A helical tyrosine lies at the heart of this site on a PadR family transcriptional regulator from Bacteroidota, offering a broad ring for packing and a hydroxyl for hydrogen bonds. Facing it is a 94-residue minibinder. All structures here are modelled, and every statement about binding is a prediction drawn from them rather than a measurement.

Target: MTVISNQLYSGSLKTIVLKLLKEEGPVHGYALTRRVEEITGGKIKLTYGALYPILHKLEQEKAVVTTTGIHNNRTRVYYSLTPKGESVAVSKINELREFIESLQKIIEPQAGLNYA

Starting binder: EETYKVTARDENGNPLKIKKEPLGENYSAYVIRPSDDDYEDEDILAVVLKDENGDLIIYYLDDNLRWQAIKVELGKTYTIRVKGQTVTVTVERQ

Backbone model:
């Protein structure tokens, strides 16, 4: 079936990661990829190829911290927002929301054309 | 079409698993995983992909929990410390 093109959503993936970390952190990388698929019914994919560069960039911006924990006798790596990351997340989420609302105004059907 | 052969080995010289992960129509990442079949319950060791400048990069989380990015020269072997082990990575044009 038709899926959403990666080029349509790829620019939003960093903001999506920030939102998930804000609302559900600390979380491990597998959980991030799974949550995007669960929320969108598989229409948006957050792959490891997209996630790792995002995490690297967010760490360089001092927006995330990485910690470890034990799960089923295995070490797991978790990600959470710093205080700066919280601020960045709020800003980026609001920007994306406003962008989506603006797009909705353009693509929503207008009132029907009236014939003279 | 640009394709790459990514090979990686653990500290004992055993080959690690590589999964090619599409990012778009002409883009792929190469995910380096532990050799066992249960990789979804373990951390990914590293990812190789092109960045926005067209450079091949190895991304990984080192043993100090710092994200690392290494610019790749084709045919050169890189040694990284990840998840408490030494891993070698080589990328070649296929």
């Amino acid at each position: 079936m038709t899926v959403i093109s990666n080029q349509l959503y790829s620019g939003s993936l960093k903001t999506i990661v920030l939102k998930l970390l804000k609302e559900e952190g600390p979380v491990h990388g597998y959980a991030l990829t799974r949550r995007v698929e669960e929320i969108t019914g598989g229409k948006i994919k957050l792959t490891y190829g997209a996630l790792y560069p995002i995490l690297h960039k967010l760490e360089q911006e001092k927006a995330v911290v990485t910690t470890t924990g034990i799960h089923n006798n295995r070490t797991r790596v978790y990600y959470s927002l710093t205080p700066k990351g919280e601020s960045v997340a709020v800003s980026k989420i609001n920007e994306l929301r406003e962008f989506i609302e603006s797009l909705q105004k353009i693509i929503e059907p207008q009132a029907g054309l009236n014939y003279a | 079409e640009e394709t790459y052969k990514v090979t990686a080995r653990d500290e004992n010289g055993n080959p690690l698993k590589i999964k090619k992960e599409p990012l778009g129509e002409n883009y792929s990442a190469y995910v380096i995983r532990p050799s066992d079949d249960d990789y979804e319950d373990e951390d990914i060791l590293a990812v190789v992909l092109k960045d926005e400048n067209g450079d091949l990069i190895i991304y990984y989380l080192d043993d100090n929990l710092r994200w690392q990015a290494i610019k790749v020269e084709l045919g050169k072997t890189y040694t990284i410390r990840v998840k408490g082990q030494t891993v070698t990575v080589t990328v070649e044009r296929q």

That tyrosine, Tyr52, is surrounded by the binder's Ile44, Val47, Tyr59 and Trp67. To one side, binder Glu21 and Leu23 meet the target around Gly49; to the other, binder Leu61 and Leu65 lie against the target's strands. All mutations are in the binder, and each design is made from the running best.

The first design is E21F+A69W. Glu21 rests against target Thr47 and hydrogen-bonds to the backbone of Tyr48 and Gly49, while Ala69 touches target His56. Predicted affinity is far lower, and no reliable complex emerges. Phenylalanine cannot make the glutamate's hydrogen bonds and tryptophan may crowd His56, but the effects cannot be separated.

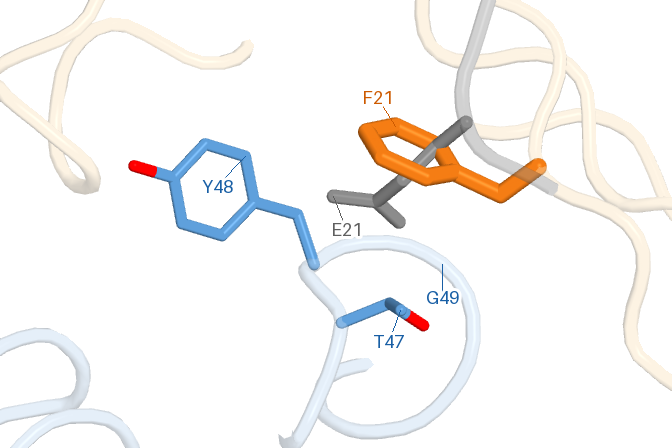
E21F beside target Thr47, Tyr48 and Gly49, with the old side chain gray, the new one orange and target residues blue. Throughout, dashed lines are the polar contacts of just the one model drawn; the text follows the consensus of the predictions, so the two can differ.

E21H+E40Y+W67I changes Glu21, a loop glutamate with no steady partner, and Trp67, which spans target Tyr52, Leu55, His56, Glu59 and Tyr79. It comes out far behind in the prediction. The binder shifts, and although Tyr40 reaches target Asn72 and Arg74, His21 lacks the backbone bonds and Ile67 misses Tyr79. Those losses probably outweigh the new loop contacts.

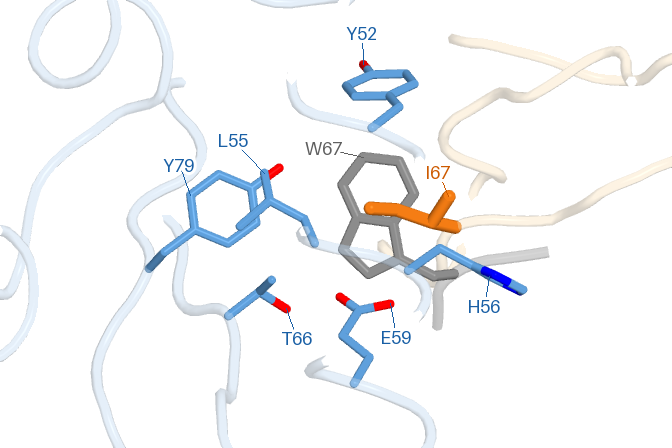
W67I among target Tyr52, Leu55, His56, Glu59 and Tyr79.

In I44N+R66F, the loop isoleucine being replaced lies against target Tyr48 and Tyr52, and the arginine only grazes target Glu59. Predicted affinity is about the same, and the start remains the running best. Asn44 bonds through its backbone to Tyr52, binder Asp41 settles against Tyr48, and Phe66 stays marginal. The new contacts may simply offset the lost packing.

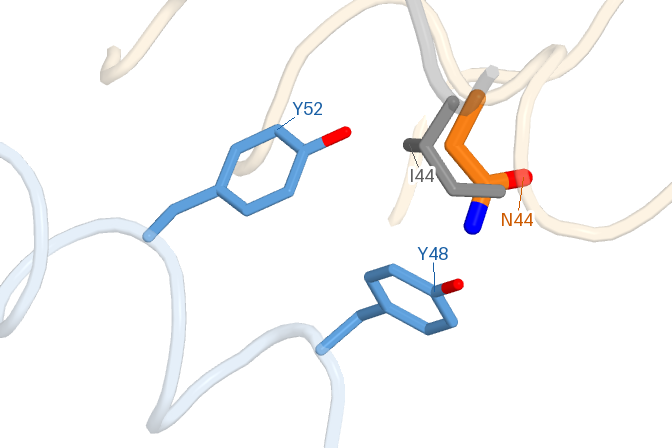
I44N with target Tyr48 and Tyr52.

E21R+L61F+W67Y alters Glu21 and Trp67 along with Leu61, a strand residue touching target Thr66 and Val77. This design is expected to be a much weaker binder, and its placement is uncertain. Arginine likely suits the backbone around target Gly49 poorly compared with a carboxylate, though either aromatic mutation could also contribute.

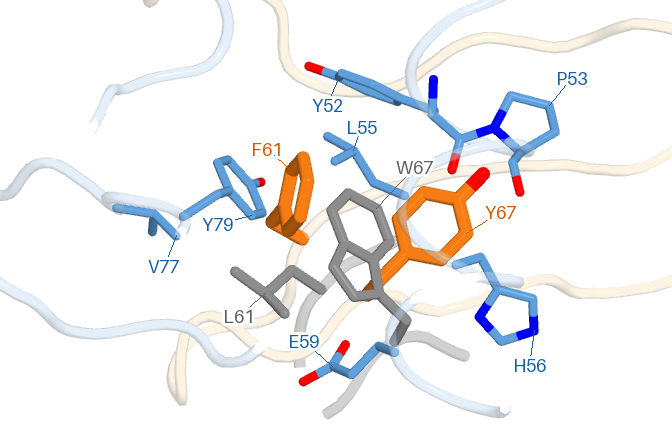
W67Y and L61F near target Tyr52, His56, Val77 and Tyr79.

R33T+L61K pairs a change at the same leucine with one at Arg33, a strand residue with no lasting target contact. It comes out ahead in the prediction and becomes the running best. Lys61 still lies against target Val77 and adds hydrogen bonds to Tyr52 and Tyr79, while binder Tyr39 and Glu40 engage target Tyr48. Lysine seems well matched here, with a hydrocarbon stem for the valine and an amine for the tyrosine hydroxyls. Thr33 stays off the target, but an indirect contribution cannot be excluded.

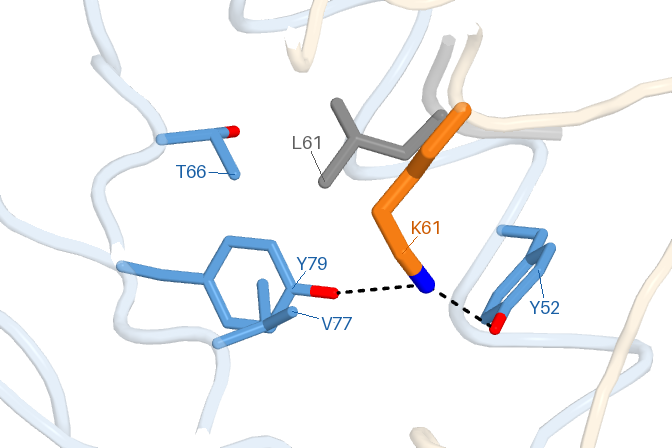
L61K with target Tyr52, Thr66, Val77 and Tyr79.

With Thr33 and Lys61 carried forward, Y39P+W67M replaces the loop tyrosine that touches target Tyr48 and the broadly packed tryptophan, which here also hydrogen-bonds to target Thr66. Predicted affinity is lower. Pro39 only brushes the target, and Met67 keeps Tyr52, His56 and the backbone bond to Glu59. Binder Glu40 and Asp41 lose hydrogen bonds to target tyrosines, and new salt bridges to target Arg74 and Arg76 apparently do not compensate.

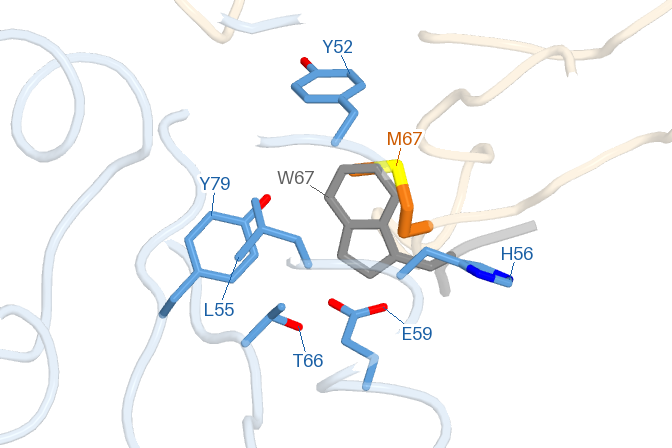
W67M against target Tyr52, His56, Glu59 and Thr66.

Y39P+E42D+W67M repeats that pair and shortens Glu42, which forms a salt bridge with target Arg76 and bonds to the backbone of Val77. The design falls far behind the running best in the prediction. Asp42 holds neither partner. Since the pair alone costs less, the shorter acid probably deepens the loss through lack of reach.

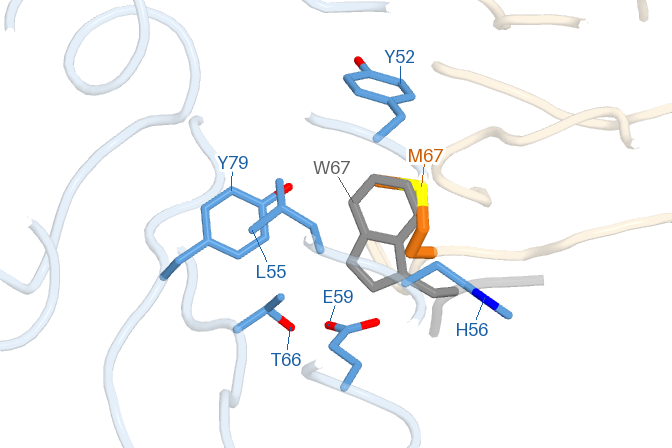
W67M beside target Tyr52, Leu55, His56 and Tyr79.

E21Y+L23W acts where Glu21 hydrogen-bonds to target Thr47 and Gly49, and where Leu23 covers target Gly49 and Ala50 while its backbone bonds to Asn6. Much weaker binding is expected, and the model finds no dependable arrangement. Such small target residues let the binder approach closely, perhaps leaving no room for large rings.

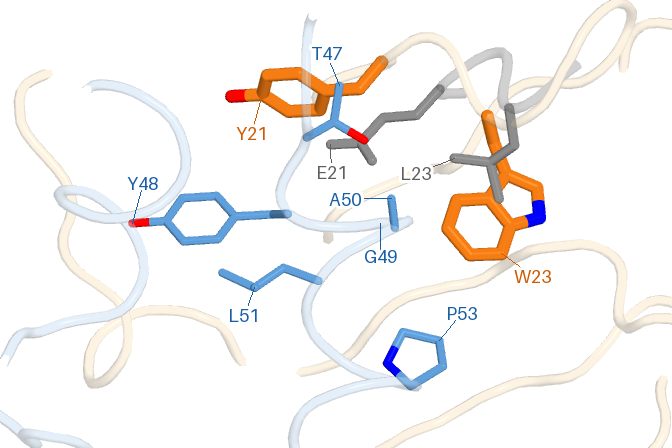
L23W and E21Y around target Thr47, Tyr48, Gly49 and Ala50.

L49F+L65N+W67V reworks the binder's sheet, where Leu49 meets target Pro53, Leu65 runs along target Thr66 to Thr68, and Trp67 covers the helix. Predicted affinity drops sharply. Phe49 touches target Pro53 and His56, Asn65 moves to Val77, and Val67 retains only Glu59. Valine is likely too short to cover the helix, and phenylalanine may displace binder Tyr59, which loses Pro53.

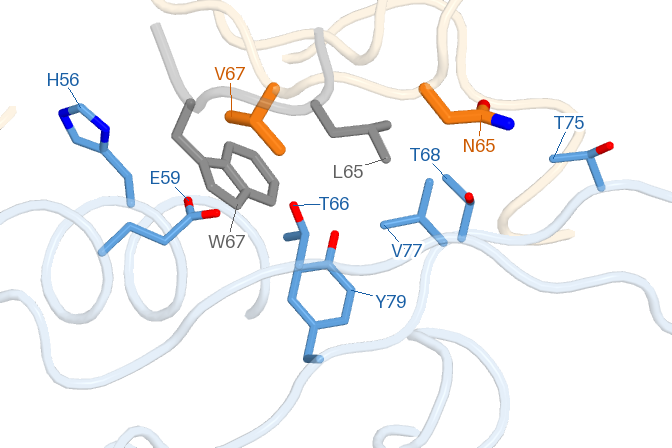
W67V and L65N with target His56, Glu59, Thr66, Thr68 and Val77.

I18V+Y39P+W67M again replaces Tyr39, by target Tyr48, and Trp67, on the helix, and also trims Ile18, which has no steady target contact. It comes out far behind in the prediction. Met67 reaches target Tyr52, Leu55 and His56, but binder Glu40 and Asp41 lose tyrosine contacts. Val18 remains off the interface, so its contacts do not explain why this fares worse than Y39P+W67M.

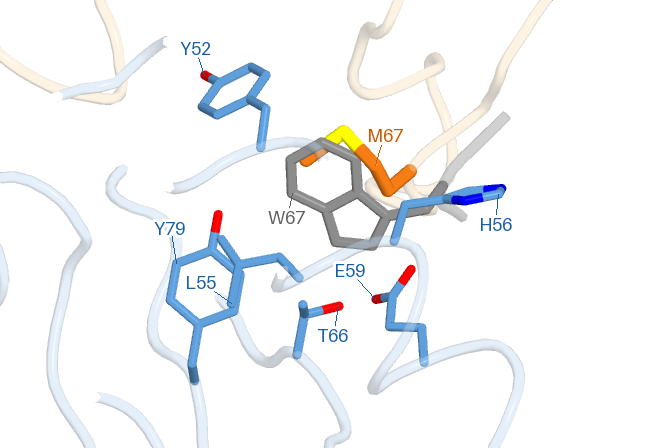
W67M facing target Tyr52, Leu55, His56 and Glu59.

Y39P+E42D changes only the loop residues that touch target Tyr48 and Arg76. Predicted affinity is far lower. Both new residues merely skim the target, the binder shifts, and its Glu40 lets go of target Tyr30 and Tyr48. Keeping Trp67 appears insufficient to make up for a loosened loop.

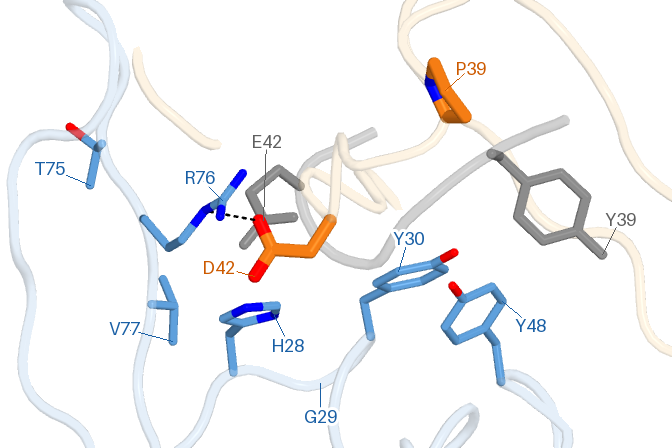
E42D and Y39P near target Tyr30, Tyr48, Arg76 and Val77.

E42D+W67M keeps Tyr39 while changing the partner of target Arg76 and the tryptophan on the helix. It is expected to be a weaker binder than the running best. Asp42 preserves the salt bridge but not the backbone bond to target Val77, and Met67 misses target Tyr79. The loss is milder than with Y39P included, suggesting that Tyr39 helps position the shorter acid.

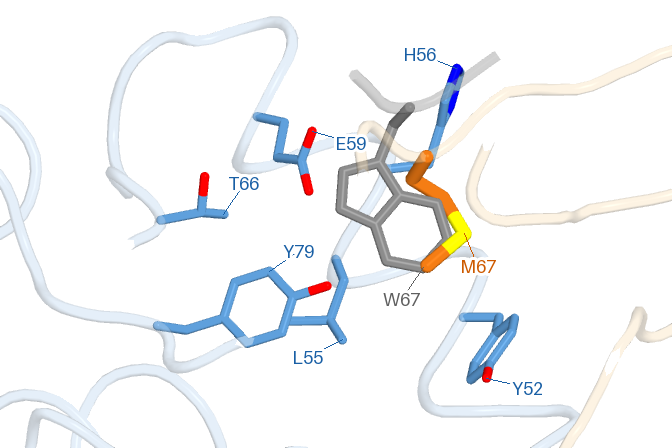
W67M alongside target Tyr52, His56, Thr66 and Tyr79.

D41Q+R66A+A69R replaces Asp41, which nestles by target Gly29 and hydrogen-bonds with Tyr48, Tyr52 and Tyr79, together with the peripheral Arg66 and with Ala69, next to target His56. The prediction puts it far behind, without a trustworthy bound structure. A longer, neutral glutamine may fit poorly among the tyrosines, and arginine may crowd His56, but neither effect is isolated.

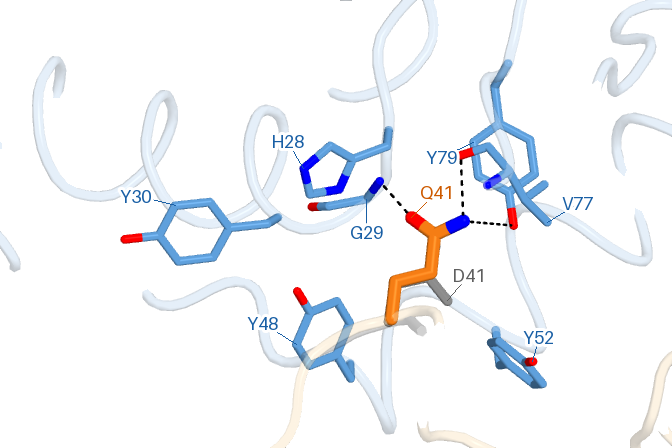
D41Q among target Gly29, Tyr48, Tyr52 and Tyr79.

V47W+L49Y+W67M combines the methionine at the helix with larger residues for Val47, which touches target Tyr52, and Leu49, which touches target Pro53. Predicted affinity is much lower, and the binder has no well-defined position. A plausible cause is that two large rings on one strand hold the sheet away from the helix.

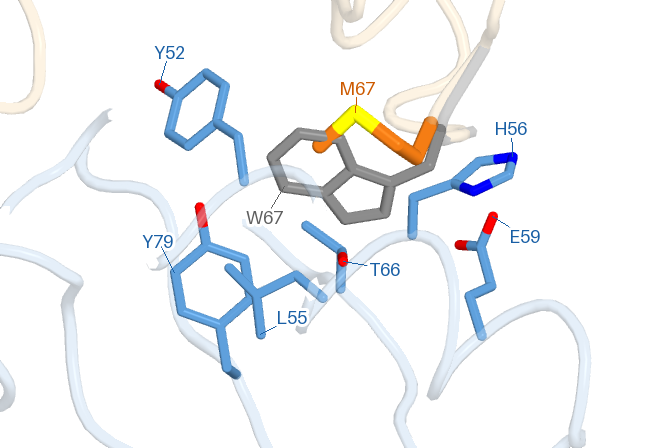
W67M laid onto the earlier design's pose, with target Tyr52, Leu55, His56 and Glu59.

D41E+L65G+W67M lengthens the aspartate among the target's tyrosines, removes the leucine side chain along Thr66 to Thr68, and replaces Trp67. A far weaker binder is expected. Glu41 touches target Gly29 and Tyr48 without the former hydrogen bonds, Gly65 makes little contact, and Met67 covers less than tryptophan. Keeping the charge at position 41 seems not to preserve its geometry, though lost packing may matter as much.

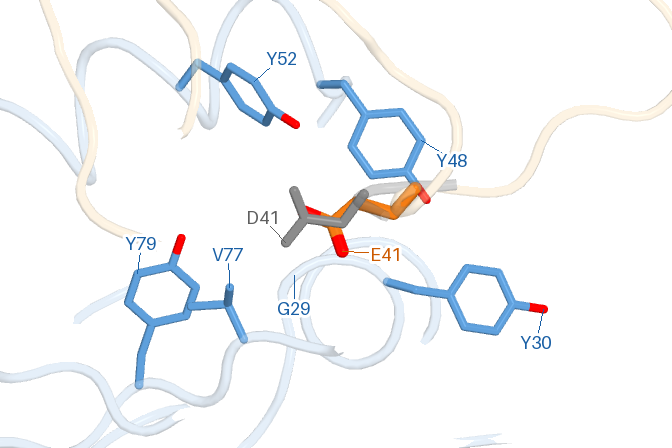
D41E with target Gly29, Tyr48, Tyr52 and Tyr79.

Y39P+L49A+W67M changes the tyrosine beside target Tyr48, the leucine on target Pro53 and the tryptophan across the helix. Predicted affinity is higher, making this the running best. The backbone of Pro39 bonds to Tyr48, Ala49 meets target Gly49, and Met67 lies over target Tyr52, Leu55 and His56. Binder Glu21 gains packing and a backbone bond at Tyr48. Because Y39P+W67M alone comes out behind, L49A makes the difference in this background, probably by letting the sheet sit closer to the helix. Its effect without the other two is untested.

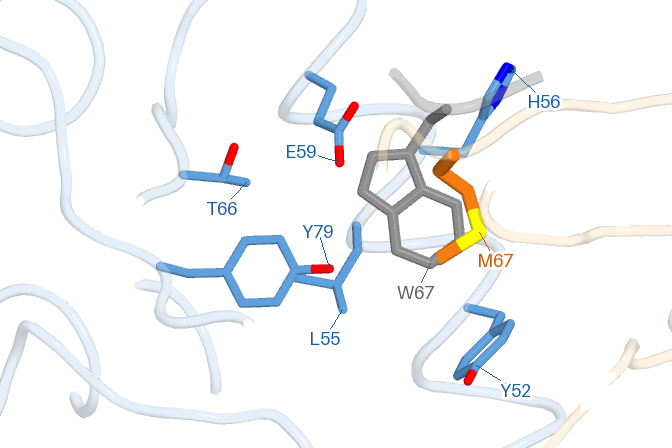
W67M next to target Tyr52, Leu55, His56 and Glu59.

Built on that design, D43Y+V47N replaces Asp43, salt-bridged to target Arg74, and Val47, tucked against target Tyr48 and Tyr52. It comes out far behind in the prediction. Tyr43 still touches and hydrogen-bonds to Arg74, and Asn47 bonds to the backbone of Tyr48, but binder Glu21 loses its hold on that residue. The new bonds likely do not repay the lost charge pair and the burial of a polar amide.

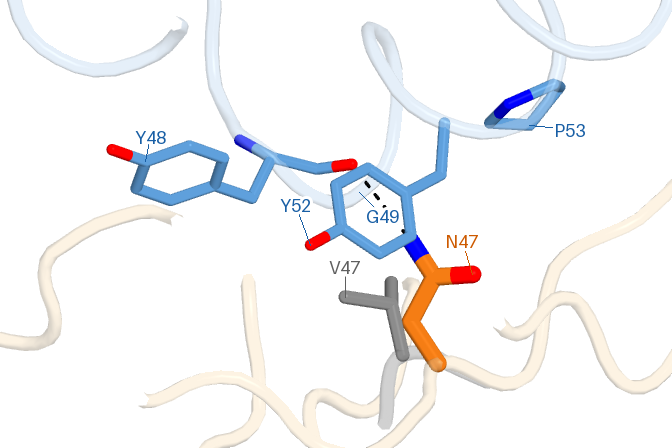
V47N beside target Tyr48, Gly49, Tyr52 and Pro53.

The best design overall carries R33T+Y39P+L49A+L61K+W67M. Its predicted affinity is far higher than that of the start, and its interface is modelled with confidence.

Final binder: EETYKVTARDENGNPLKIKKEPLGENYSAYVITPSDDDPEDEDILAVVAKDENGDLIIYYKDDNLRMQAIKVELGKTYTIRVKGQTVTVTVERQ

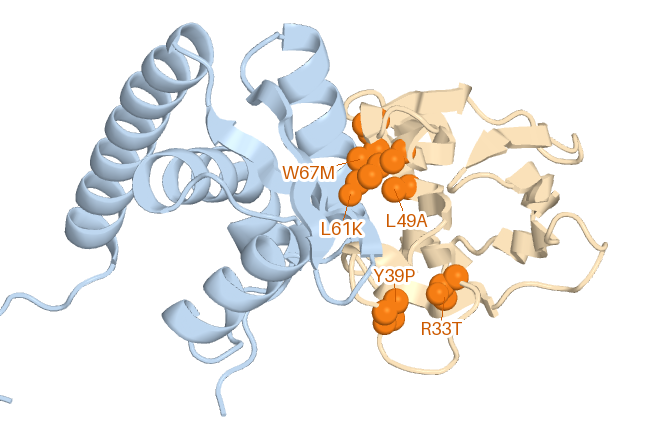
The whole final complex, with the target pale blue, the binder pale orange and side chains that differ from the start as orange spheres.

The predictions favor a close-fitting, largely nonpolar sheet against the target helix from Tyr48 to Glu59. On the binder, that means compact Val47, small Ala49 and Ala69, aromatic Tyr59, and a long hydrophobic residue at 67, either tryptophan or, alongside Ala49 and Pro39, methionine. Leu23, Ile44 and Leu65 pack around the edges. Lys61 arrives with a predicted gain, although it is not among the final design's main contacts.

They also favor well-placed acids around that core. Binder Glu21 bonds to the backbone of target Tyr48 and Gly49, binder Asp41 fits among the target's tyrosines, and binder Glu40, Glu42 and Asp43 pair with target Arg76 and Arg74. Designs that replace these acids, put rings at binder positions 23, 47, 49 or 69, or leave a short branched residue at 67 all come out behind, though always with several mutations at once. Combinations deserve to be judged together, since a pair that lowers predicted affinity can belong to a better design once another side chain is made smaller.